# Designing a nanobody against a DUF3024 protein

The target is a bacterial DUF3024 domain-containing protein.

Target sequence: MTDQARRGEAAPRAPLSSSSMRLPVRVRTQAEFVLAKFCREQIAPAVADQVRLEYEVHGLTAILVERRPPWPSQTPDEEWQRIPIARFRFTVDSARWTLDWPDRDDRWHRYEFTGAKTLAGLLREVDRDPTGIFWG

Starting nanobody, numbered sequentially like the target: QVQLVESGGGLVQAGGSLRLSCVVSGSIGRNYKVGWYRQAPGKQRELVAAIDSRGNTGYVDSVKGRFTISKDNAKKTVYLQMNSLKPEDTADYFCNLLYRGKGWIAVWGQGTQVTVSS

Co-folded model of the target and the binder:
């Protein structure tokens, strides 16, 4: 392979990577509303100094993240540990969300779920956690 | 309901050892954290050591090398082995459990007194 060479032949265009596509504005606005509400409601004041929930949005994905203070002290939020809990991916052509779980090696695996494919529906499944793979 | 019962406190001479136990009753799942805290008279409660469900541990500097936190999953018990005890270790010792139930839940034990005489 030549060093960085490009040719103008009619080769098929590479599909856009997931990092170059973004949620449509209306979808992102709704996703952030749902995720923020979930993160706020899951943490009572009595435990807020030991665990918090946040979300991140990257391209077509959202990640639910648990934060824990570093051992053994309670430090400012910016130094809290980051523990991914669940990944939600938006499929543009179907306008539906899918759900992934992280294994012990930080690899994502598809969570098979026959219920609603909305972000809110998948969040209810994560909250209920019938298999124990998200929180357990 | 999940409850915590501490035991193993008592009077001991400086340089001695004690092992505290925190027995967990009830269902806590597989994602939890247990911390041992202590509170001396007139002082704020402070974290001493912690262990999570995966076995990760942490200690404050004043007890590193002297105290060891461990767990026995079969007995649902978390231990604090306290060696080379000093009079400044005198306090009420409490265990705290953070676990996932309906949301995140924190539970405290009633405490066990440790008194270290010189």
């Amino acid at each position: 392979m030549t060093d960085q060479a490009r040719r103008g032949e009619a080769a098929p265009r590479a599909p856009l990577s997931s990092s170059s596509m973004r949620l449509p504005v209306r979808v992102r606005t709704q996703a952030e509303f749902v995720l923020a509400k979930f993160c706020r409601e899951q943490i009572a004041p009595a435990v807020a100094d030991q665990v918090r929930l946040e979300y991140e949005v990257h391209g077509l994905t959202a990640i639910l993240v648990e934060r824990r203070p570093p051992w053994p002290s309670q430090t400012p939020d910016e130094e809290w540990q980051r523990i991914p809990i669940a990944r939600f991916r938006f499929t543009v052509d179907s306008a539906r969300w899918t759900l992934d779980w992280p294994d012990r090696d930080d690899r994502w695996h598809r969570y098979e779920f026959t219920g609603a494919k909305t972000l809110a529906g998948l969040l209810r499944e994560v909250d209920r956690d019938p298999t124990g793979i998200f929180w357990g | 309901q999940v409850q915590l019962v501490e035991s193993g406190g008592g009077l001991v001479q400086a340089g001695g050892s004690l092992r505290l136990s925190c027995v967990v009753s009830g269902s806590i799942g597989r994602n939890y954290k247990v911390g041992w805290y202590r509170q001396a008279p007139g002082k704020q409660r402070e974290l001493v050591a912690a262990i999570d469900s995966r076995g990760n541990t942490g200690y404050v500097d004043s007890v590193k090398g002297r105290f060891t936190i461990s767990k026995d999953n079969a007995k649902k018990t978390v231990y604090l082995q306290m060696n080379s005890l000093k009079p400044e270790d005198t306090a009420d010792y409490f265990c705290n459990l953070l676990y996932r139930g309906k949301g995140w839940i924190a539970v405290w034990g009633q405490g066990t007194q440790v008194t270290v005489s010189s």

All structures and binding outcomes here are computed, not measured.

## Design 1

The binder receives Asp52Gln, Gly58Tyr, Arg100His and Ile105Val. Its Arg100, in CDR3, hydrogen-bonds to target Gln42, forms a salt bridge with Asp127 and rests against Trp135. Binder Asp52 contacts target Trp71, while binder Gly58 grazes target Trp71 and Pro72, and binder Ile105 grazes target Val47.

Taken together, these mutations appear to disfavor predicted binding strongly. No reliable complex emerges, perhaps because histidine, short and mostly uncharged, cannot replace arginine's salt bridge.

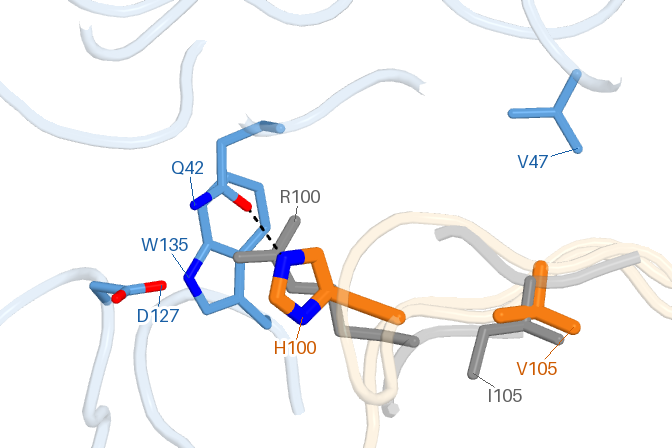
Arg100His and Ile105Val, with old side chains gray, new ones orange, and target Gln42, Val47, Asp127 and Trp135 blue. Dashes in these pictures mark polar contacts in a single prediction; only those that persist from model to model count as bonds in the text.

## Design 2

Tyr59Gln, Asn96Phe and Leu98Thr enter the starting sequence. Binder Leu98 lies against target Val47, Gln50 and Val51, while binder Tyr59 and Asn96 skim target Pro72 and Gln50, respectively.

In this binder, the set sharply reduces predicted binding and leaves the pose uncertain. Threonine, smaller and more polar than leucine, may cover the target's valines poorly.

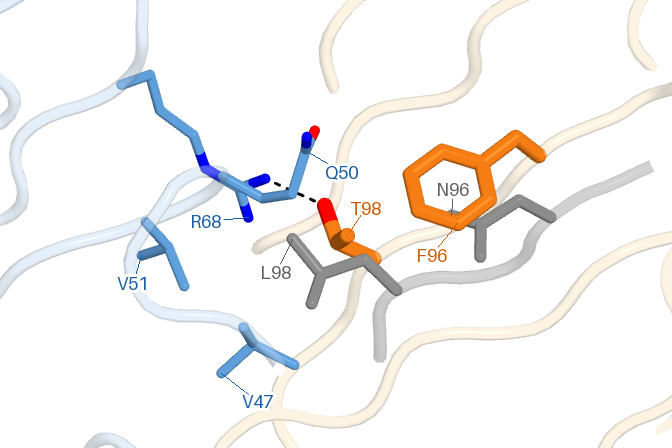
Leu98Thr and Asn96Phe with target Val47, Gln50, Val51 and Arg68.

## Design 3

Ala50Leu and Asp52Ile change CDR2 residues resting on target Trp71, and Arg100Leu replaces the partner of target Gln42, Asp127 and Trp135.

This variant is predicted to be strongly affinity-lowering, with no dependable pose. Leucine cannot make arginine's polar bonds, although crowding at target Trp71 could also contribute.

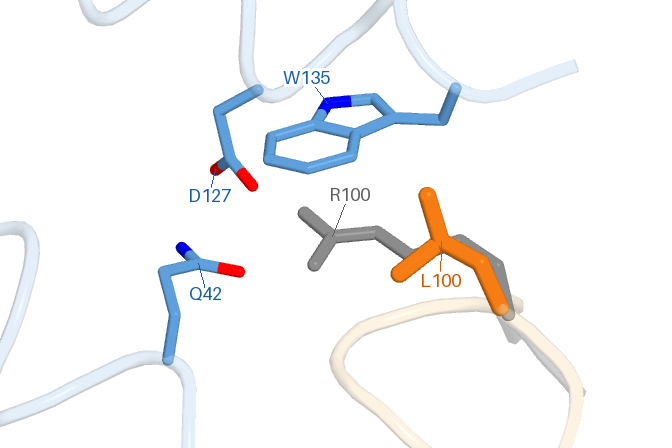
Arg100Leu with target Gln42, Asp127 and Trp135.

## Design 4

Gly58Lys, Leu98Gly and Ala106Ser come next. Binder Gly58 borders target Trp71 and Pro72. Binder Leu98 covers target Val47, Gln50 and Val51, a patch that binder Ala106 just reaches.

Once these mutations are in the sequence, affinity is expected to be far lower. The binder cannot be placed reliably, plausibly because glycine leaves that patch uncovered.

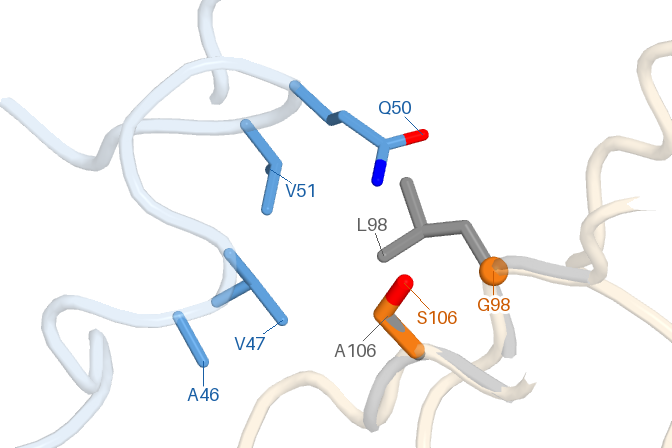
Leu98Gly and Ala106Ser overlaid on the earlier pose, with target Val47, Gln50 and Val51.

## Design 5

Arg100Lys alone changes the binder residue that engages target Gln42, Asp127 and Trp135.

Taken on its own, it appears binding-neutral in the prediction, so the starting design remains the running best. Lysine keeps those interactions, suggesting that a long, positive side chain is what matters. Elsewhere, binder Leu47 and Asp52 release target Pro72 and Trp71, and binder Arg54 no longer lies near the like-charged target Arg104.

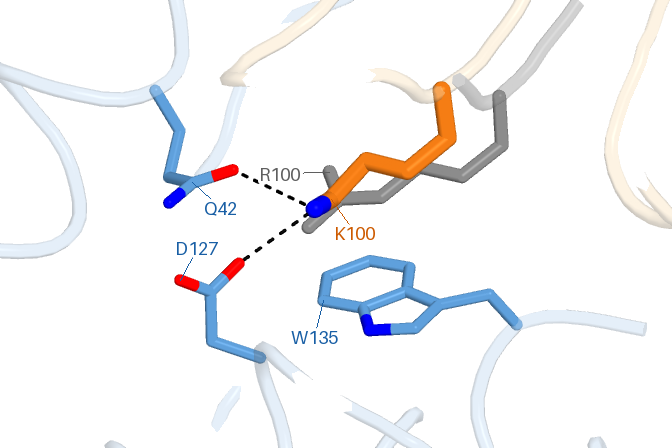
Arg100Lys with target Gln42, Asp127 and Trp135.

## Design 6

Ile51Val and Gly58Val alter CDR2 residues at the edge of target Trp71, while Arg100Leu removes the charge facing target Asp127.

In this binder, the combination greatly reduces modelled binding and yields no trustworthy complex. The missing salt bridge is again a likely cause, though it is not tested alone.

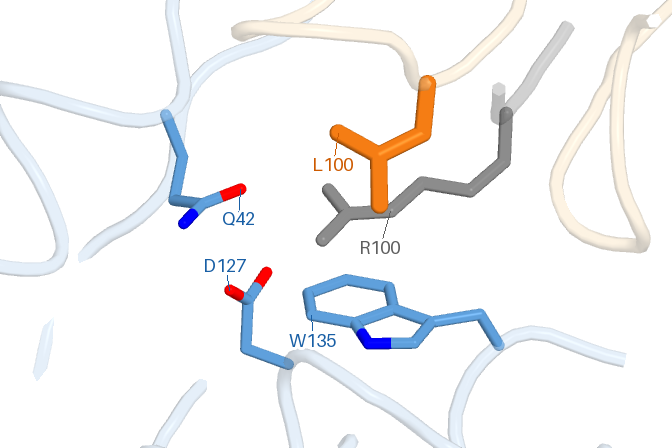
Arg100Leu beside target Gln42, Asp127 and Trp135.

## Design 7

Ala50Lys, Leu98Tyr and Arg100Lys change the binder residues that meet, respectively, the target's Trp71, its valine patch and its Asp127 site.

The variant is modelled as severely affinity-lowering, and its pose is unresolved. Since Arg100Lys alone is tolerated, suspicion falls on the added bulk at binder positions 50 and 98.

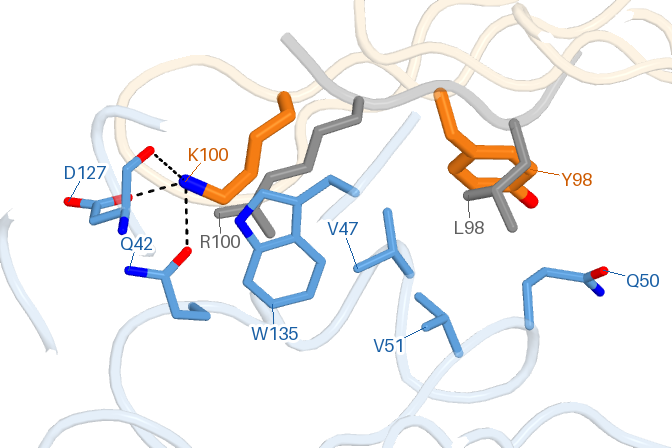
Arg100Lys and Leu98Tyr with target Gln42, Val47, Val51, Asp127 and Trp135.

## Design 8

This design combines Lys33Pro, Val34Ile, Gly58Asn and Trp104Tyr. Binder Lys33 leans on target Trp71, binder Gly58 grazes it, and binder Val34 makes no lasting contact. In CDR3, Trp104 sits among target Ile43, Val51, Glu66 and Trp135.

With these mutations in place, predicted affinity is much lower. No convincing pose remains. Proline may distort CDR1, but the effects cannot be separated.

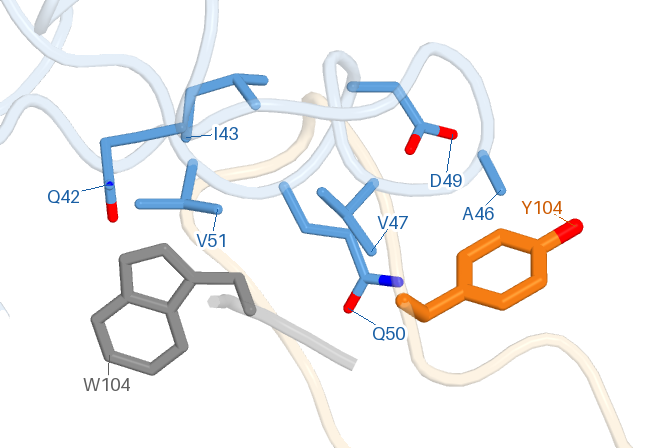
Trp104Tyr overlaid on the earlier pose, with target Gln42, Ile43, Val47 and Val51.

## Design 9

Trp104Phe shrinks the binder's aromatic side chain among target Ile43, Val51, Glu66 and Trp135.

Taken on its own, Trp104Phe appears to favor predicted binding, and it enters the running best. Phe104 trades target Glu66 for Leu53, keeps the other partners and forms a backbone-to-backbone hydrogen bond with target Gln42. The smaller, nonpolar ring probably fits this largely hydrophobic pocket better, even though binder Lys33 now approaches the positive target Arg68.

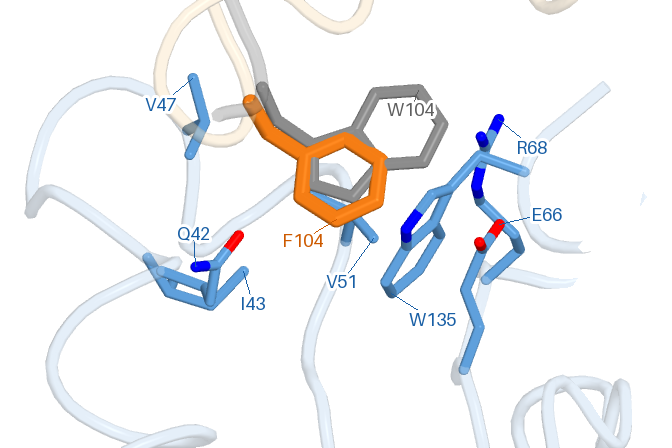
Trp104Phe with target Gln42, Ile43, Val51, Glu66 and Trp135.

## Design 10

Arg30Ile and Lys33Arg in CDR1 accompany Thr57Ile in CDR2. Binder Arg30 brushes target Thr131 and Gly132, binder Lys33 lies near target Arg68, and binder Thr57 skims target Trp71.

In this binder, the trio boosts predicted binding and is carried forward. Ile30 settles on target Gly132, Arg33 lies against target Arg68 despite their like charges, and Ile57 has no stable contact. Binder Asn31 gains a hydrogen bond to target Asp129. A closer CDR1 fit may explain the gain, but no single mutation can be credited.

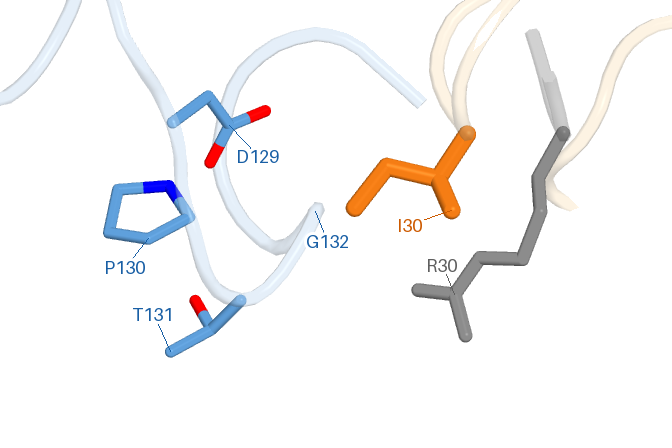
Arg30Ile with target Asp129, Pro130, Thr131 and Gly132.

## Design 11

The mutations are Asn31Tyr, Arg33Lys, Asn96Gln and Gly103His. Binder Asn31 contacts target Trp135 and hydrogen-bonds to Asp129 and the Gly136 backbone. Binder Arg33 meets target Arg68, while binder Asn96 and Gly103 graze target Gln50 and Gln42.

This variant is computed to be affinity-lowering. In a shifted pose, Tyr31 and Gln96 hydrogen-bond to target Glu66 and Gln50, while Lys33 and His103 touch target Trp71 and Gln42. These additions apparently fail to offset CDR1's lost contacts with target Asp129 and Arg68.

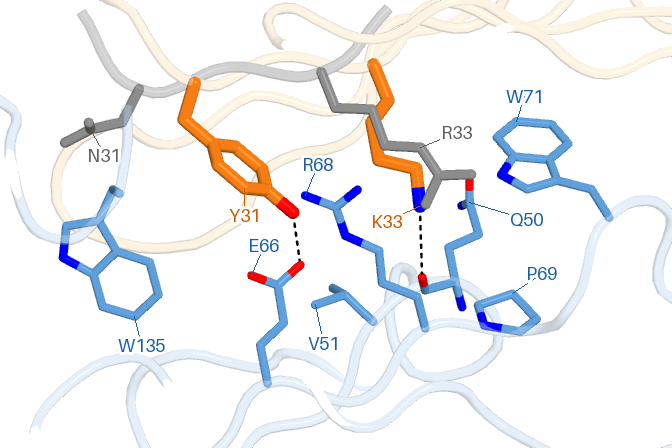
Asn31Tyr and Arg33Lys with target Glu66, Arg68, Trp71 and Trp135.

## Design 12

Ile30Pro, Tyr59Asn and Phe104Arg arrive together. Binder Ile30 touches target Gly132, binder Tyr59 grazes target Trp71, and binder Phe104 fills the pocket of target Ile43, Val47, Val51, Leu53 and Trp135.

Once they are in the sequence, expected affinity is far lower, with no credible pose. Burying arginine's charge among nonpolar side chains is probably costly, although the other mutations may share the blame.

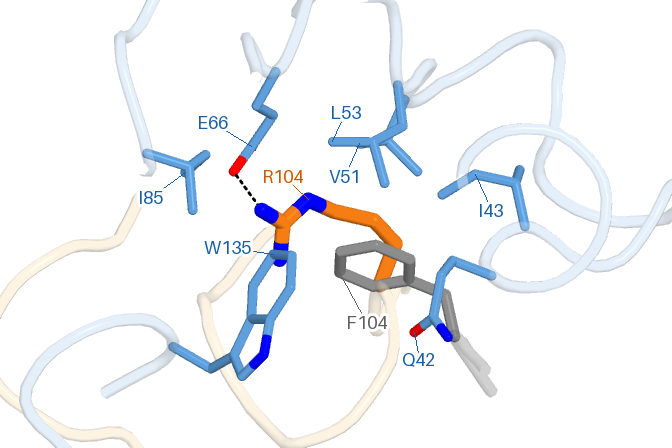
Phe104Arg with target Ile43, Val51, Leu53, Glu66 and Trp135.

## Design 13

CDR2 receives Ser53Asn, Arg54Asp, Asn56Ser and Gly58Asn. Binder Arg54 hydrogen-bonds through its backbone to target Arg104, and also bonds to the backbone of target Ile133 and Gly136. Binder Ser53, Asn56 and Gly58 lightly touch target Gly136, Arg104 and Trp71, respectively.

Taken as a group, the mutations appear neutral for predicted binding and are not kept. Asp54 forms a salt bridge with target Arg104, Asn53 bonds to the target Trp135 backbone, and Asn58 meets target Trp71. Losing Arg54's bonds and CDR1's contacts with target Asp129, Gly132 and Trp135 may cancel these gains.

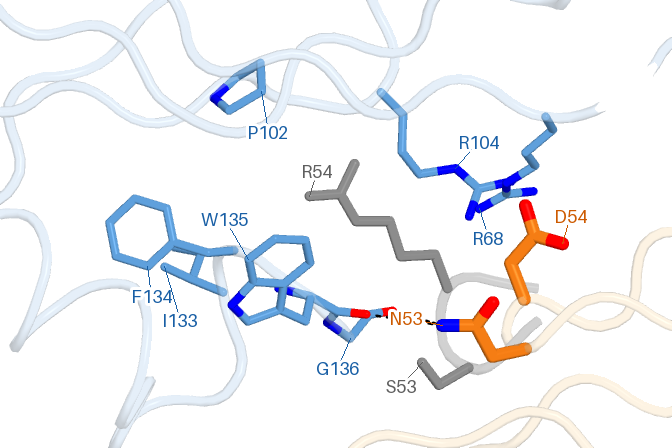
Arg54Asp and Ser53Asn with target Arg104, Ile133, Trp135 and Gly136.

## Design 14

Tyr59His changes a CDR2 residue that only brushes target Trp71.

In this binder, Tyr59His reduces predicted binding. The pose moves, His59 grazes target Pro72, and CDR1 loses contacts with target Asp129, Gly132 and Trp135. Tyrosine may help orient the binder, though its slight contact does not explain how.

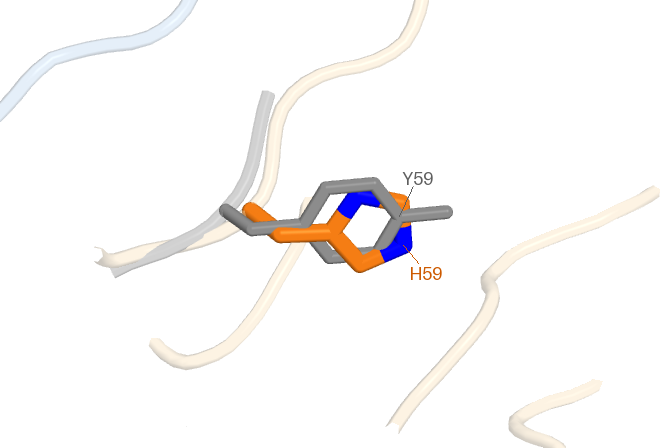
Tyr59His, with the old binder overlaid on the new pose and no target residue close enough to draw.

## Design 15

Tyr32Thr, Ile51His and Tyr99Lys change one residue in each CDR, none in steady contact with the target. Ile105Val shortens a CDR3 residue that grazes target Val47.

The variant is predicted to be affinity-enhancing and becomes the running best. The mutated residues add no contacts, so their effect is presumably indirect, perhaps through loop shape. Target Gln50 gains a hydrogen bond from binder Tyr37 and packing from binder Leu98. Binder Ser53 meets target Gly136, while binder Ile30 eases away from target Gly132.

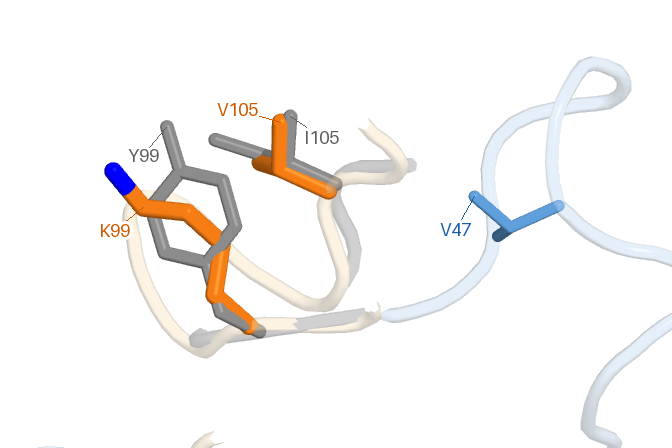
Ile105Val and Tyr99Lys with target Val47.

## Design 16

This design introduces Arg33Pro, Asp52Val, Gly58Lys and Leu98Pro. Binder Arg33 and Asp52 now form salt bridges with target Glu66 and Arg68, respectively. Binder Gly58 borders target Trp71, and binder Leu98 covers the valine patch.

With these changes in the sequence, computed affinity is much lower and the pose is indeterminate. The new side chains cannot form either salt bridge, and the prolines may also deform their loops.

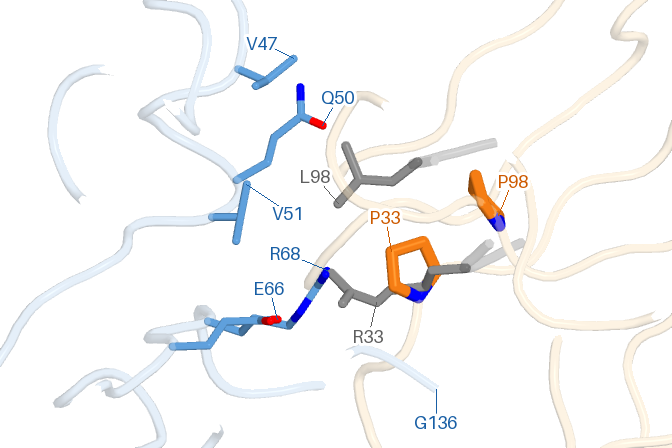
Arg33Pro and Leu98Pro with target Val47, Val51, Glu66 and Arg68.

## Design 17

Arg33Glu reverses the binder charge beside target Glu66 and Arg68, Gly58Asn adds a side chain near target Trp71, and Phe104Tyr adds a hydroxyl among target Ile43, Val51, Leu53 and Trp135.

Taken together, they appear to disfavor modelled binding. Glu33 pairs with target Arg68, Asn58 contacts target Trp71, and Tyr104 hydrogen-bonds to target Glu66 but leaves Leu53. Binder Arg100 also pairs with Glu66. However, binder Asp52 and Asn31 lose their bonds to target Arg68 and Asp129, so the new polar network may displace a better one.

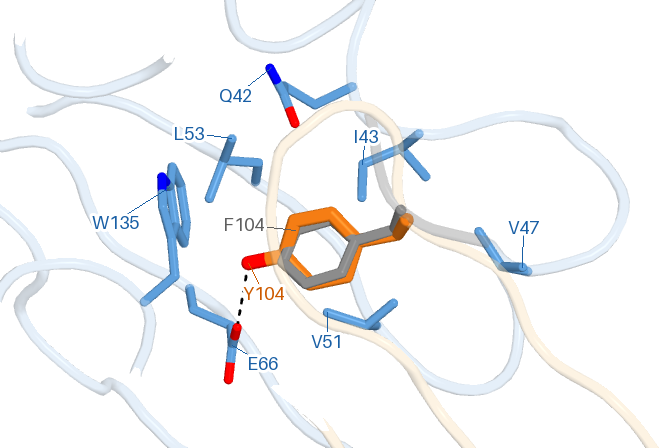
Phe104Tyr with target Ile43, Val51, Leu53, Glu66 and Trp135.

## Design 18

Ile30Arg and Ile57Thr restore starting residues, alongside Ala106Asp. Binder Ile30 grazes target Gly132, binder Ile57 lacks a steady partner, and binder Ala106 skims target Val47 and Gln50.

In this binder, the set greatly reduces predicted binding, leaving no reliable pose. Because the restored residues allow a defined complex in earlier designs, the new charge near target Val47 is the likelier cause.

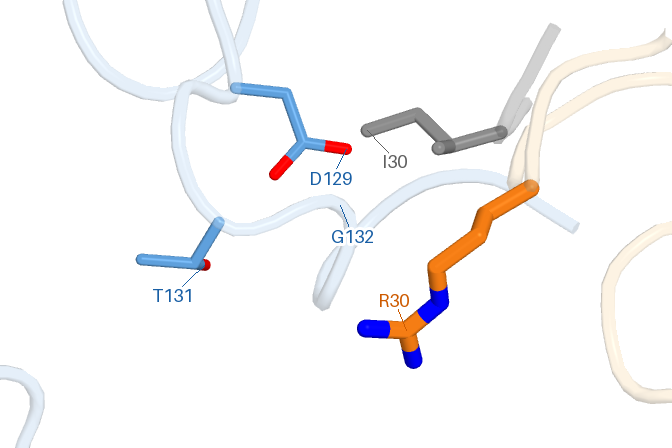
Ile30Arg overlaid on the earlier pose, with target Asp129, Thr131 and Gly132.

## What the predictions favor

Design 15 is the overall best, with a confidently modelled interface and far better predicted binding than the start. It carries Arg30Ile, Tyr32Thr, Lys33Arg, Ile51His, Thr57Ile, Tyr99Lys, Trp104Phe and Ile105Val.

Final sequence: QVQLVESGGGLVQAGGSLRLSCVVSGSIGINTRVGWYRQAPGKQRELVAAHDSRGNIGYVDSVKGRFTISKDNAKKTVYLQMNSLKPEDTADYFCNLLKRGKGFVAVWGQGTQVTVSS

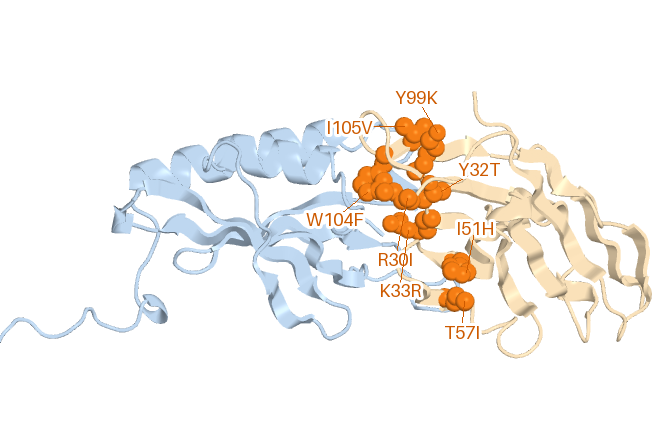
The final complex, with the target pale blue, the binder pale orange and mutated side chains as orange spheres.

In CDR3, the predictions favor phenylalanine at 104, the only improvement traced to a single mutation, in the pocket of target Ile43, Val51, Leu53 and Trp135. Binder position 100 suits arginine or lysine, reaching target Gln42, Asp127 and Trp135. Leucine at 98 appears to suit target Val47 and Val51, though it is only ever replaced alongside other residues.

Around this core, the favored design pairs binder Asn31 with target Asp129, Arg33 with target Glu66, Asp52 with target Arg68 and framework Tyr37 with target Gln50. Binder Glu46, Leu47, Ala50 and Val60 cover target Trp71 and Pro72, and binder position 59 does better with tyrosine than histidine.

On the evidence of combined mutations, the predictions discourage prolines at contacting loop positions, loss of the positive charge at binder position 100, and charged side chains against the target's hydrophobic pocket or valine patch. New polar bonds bring no predicted gain in the designs that also give up CDR1's hold on target Asp129.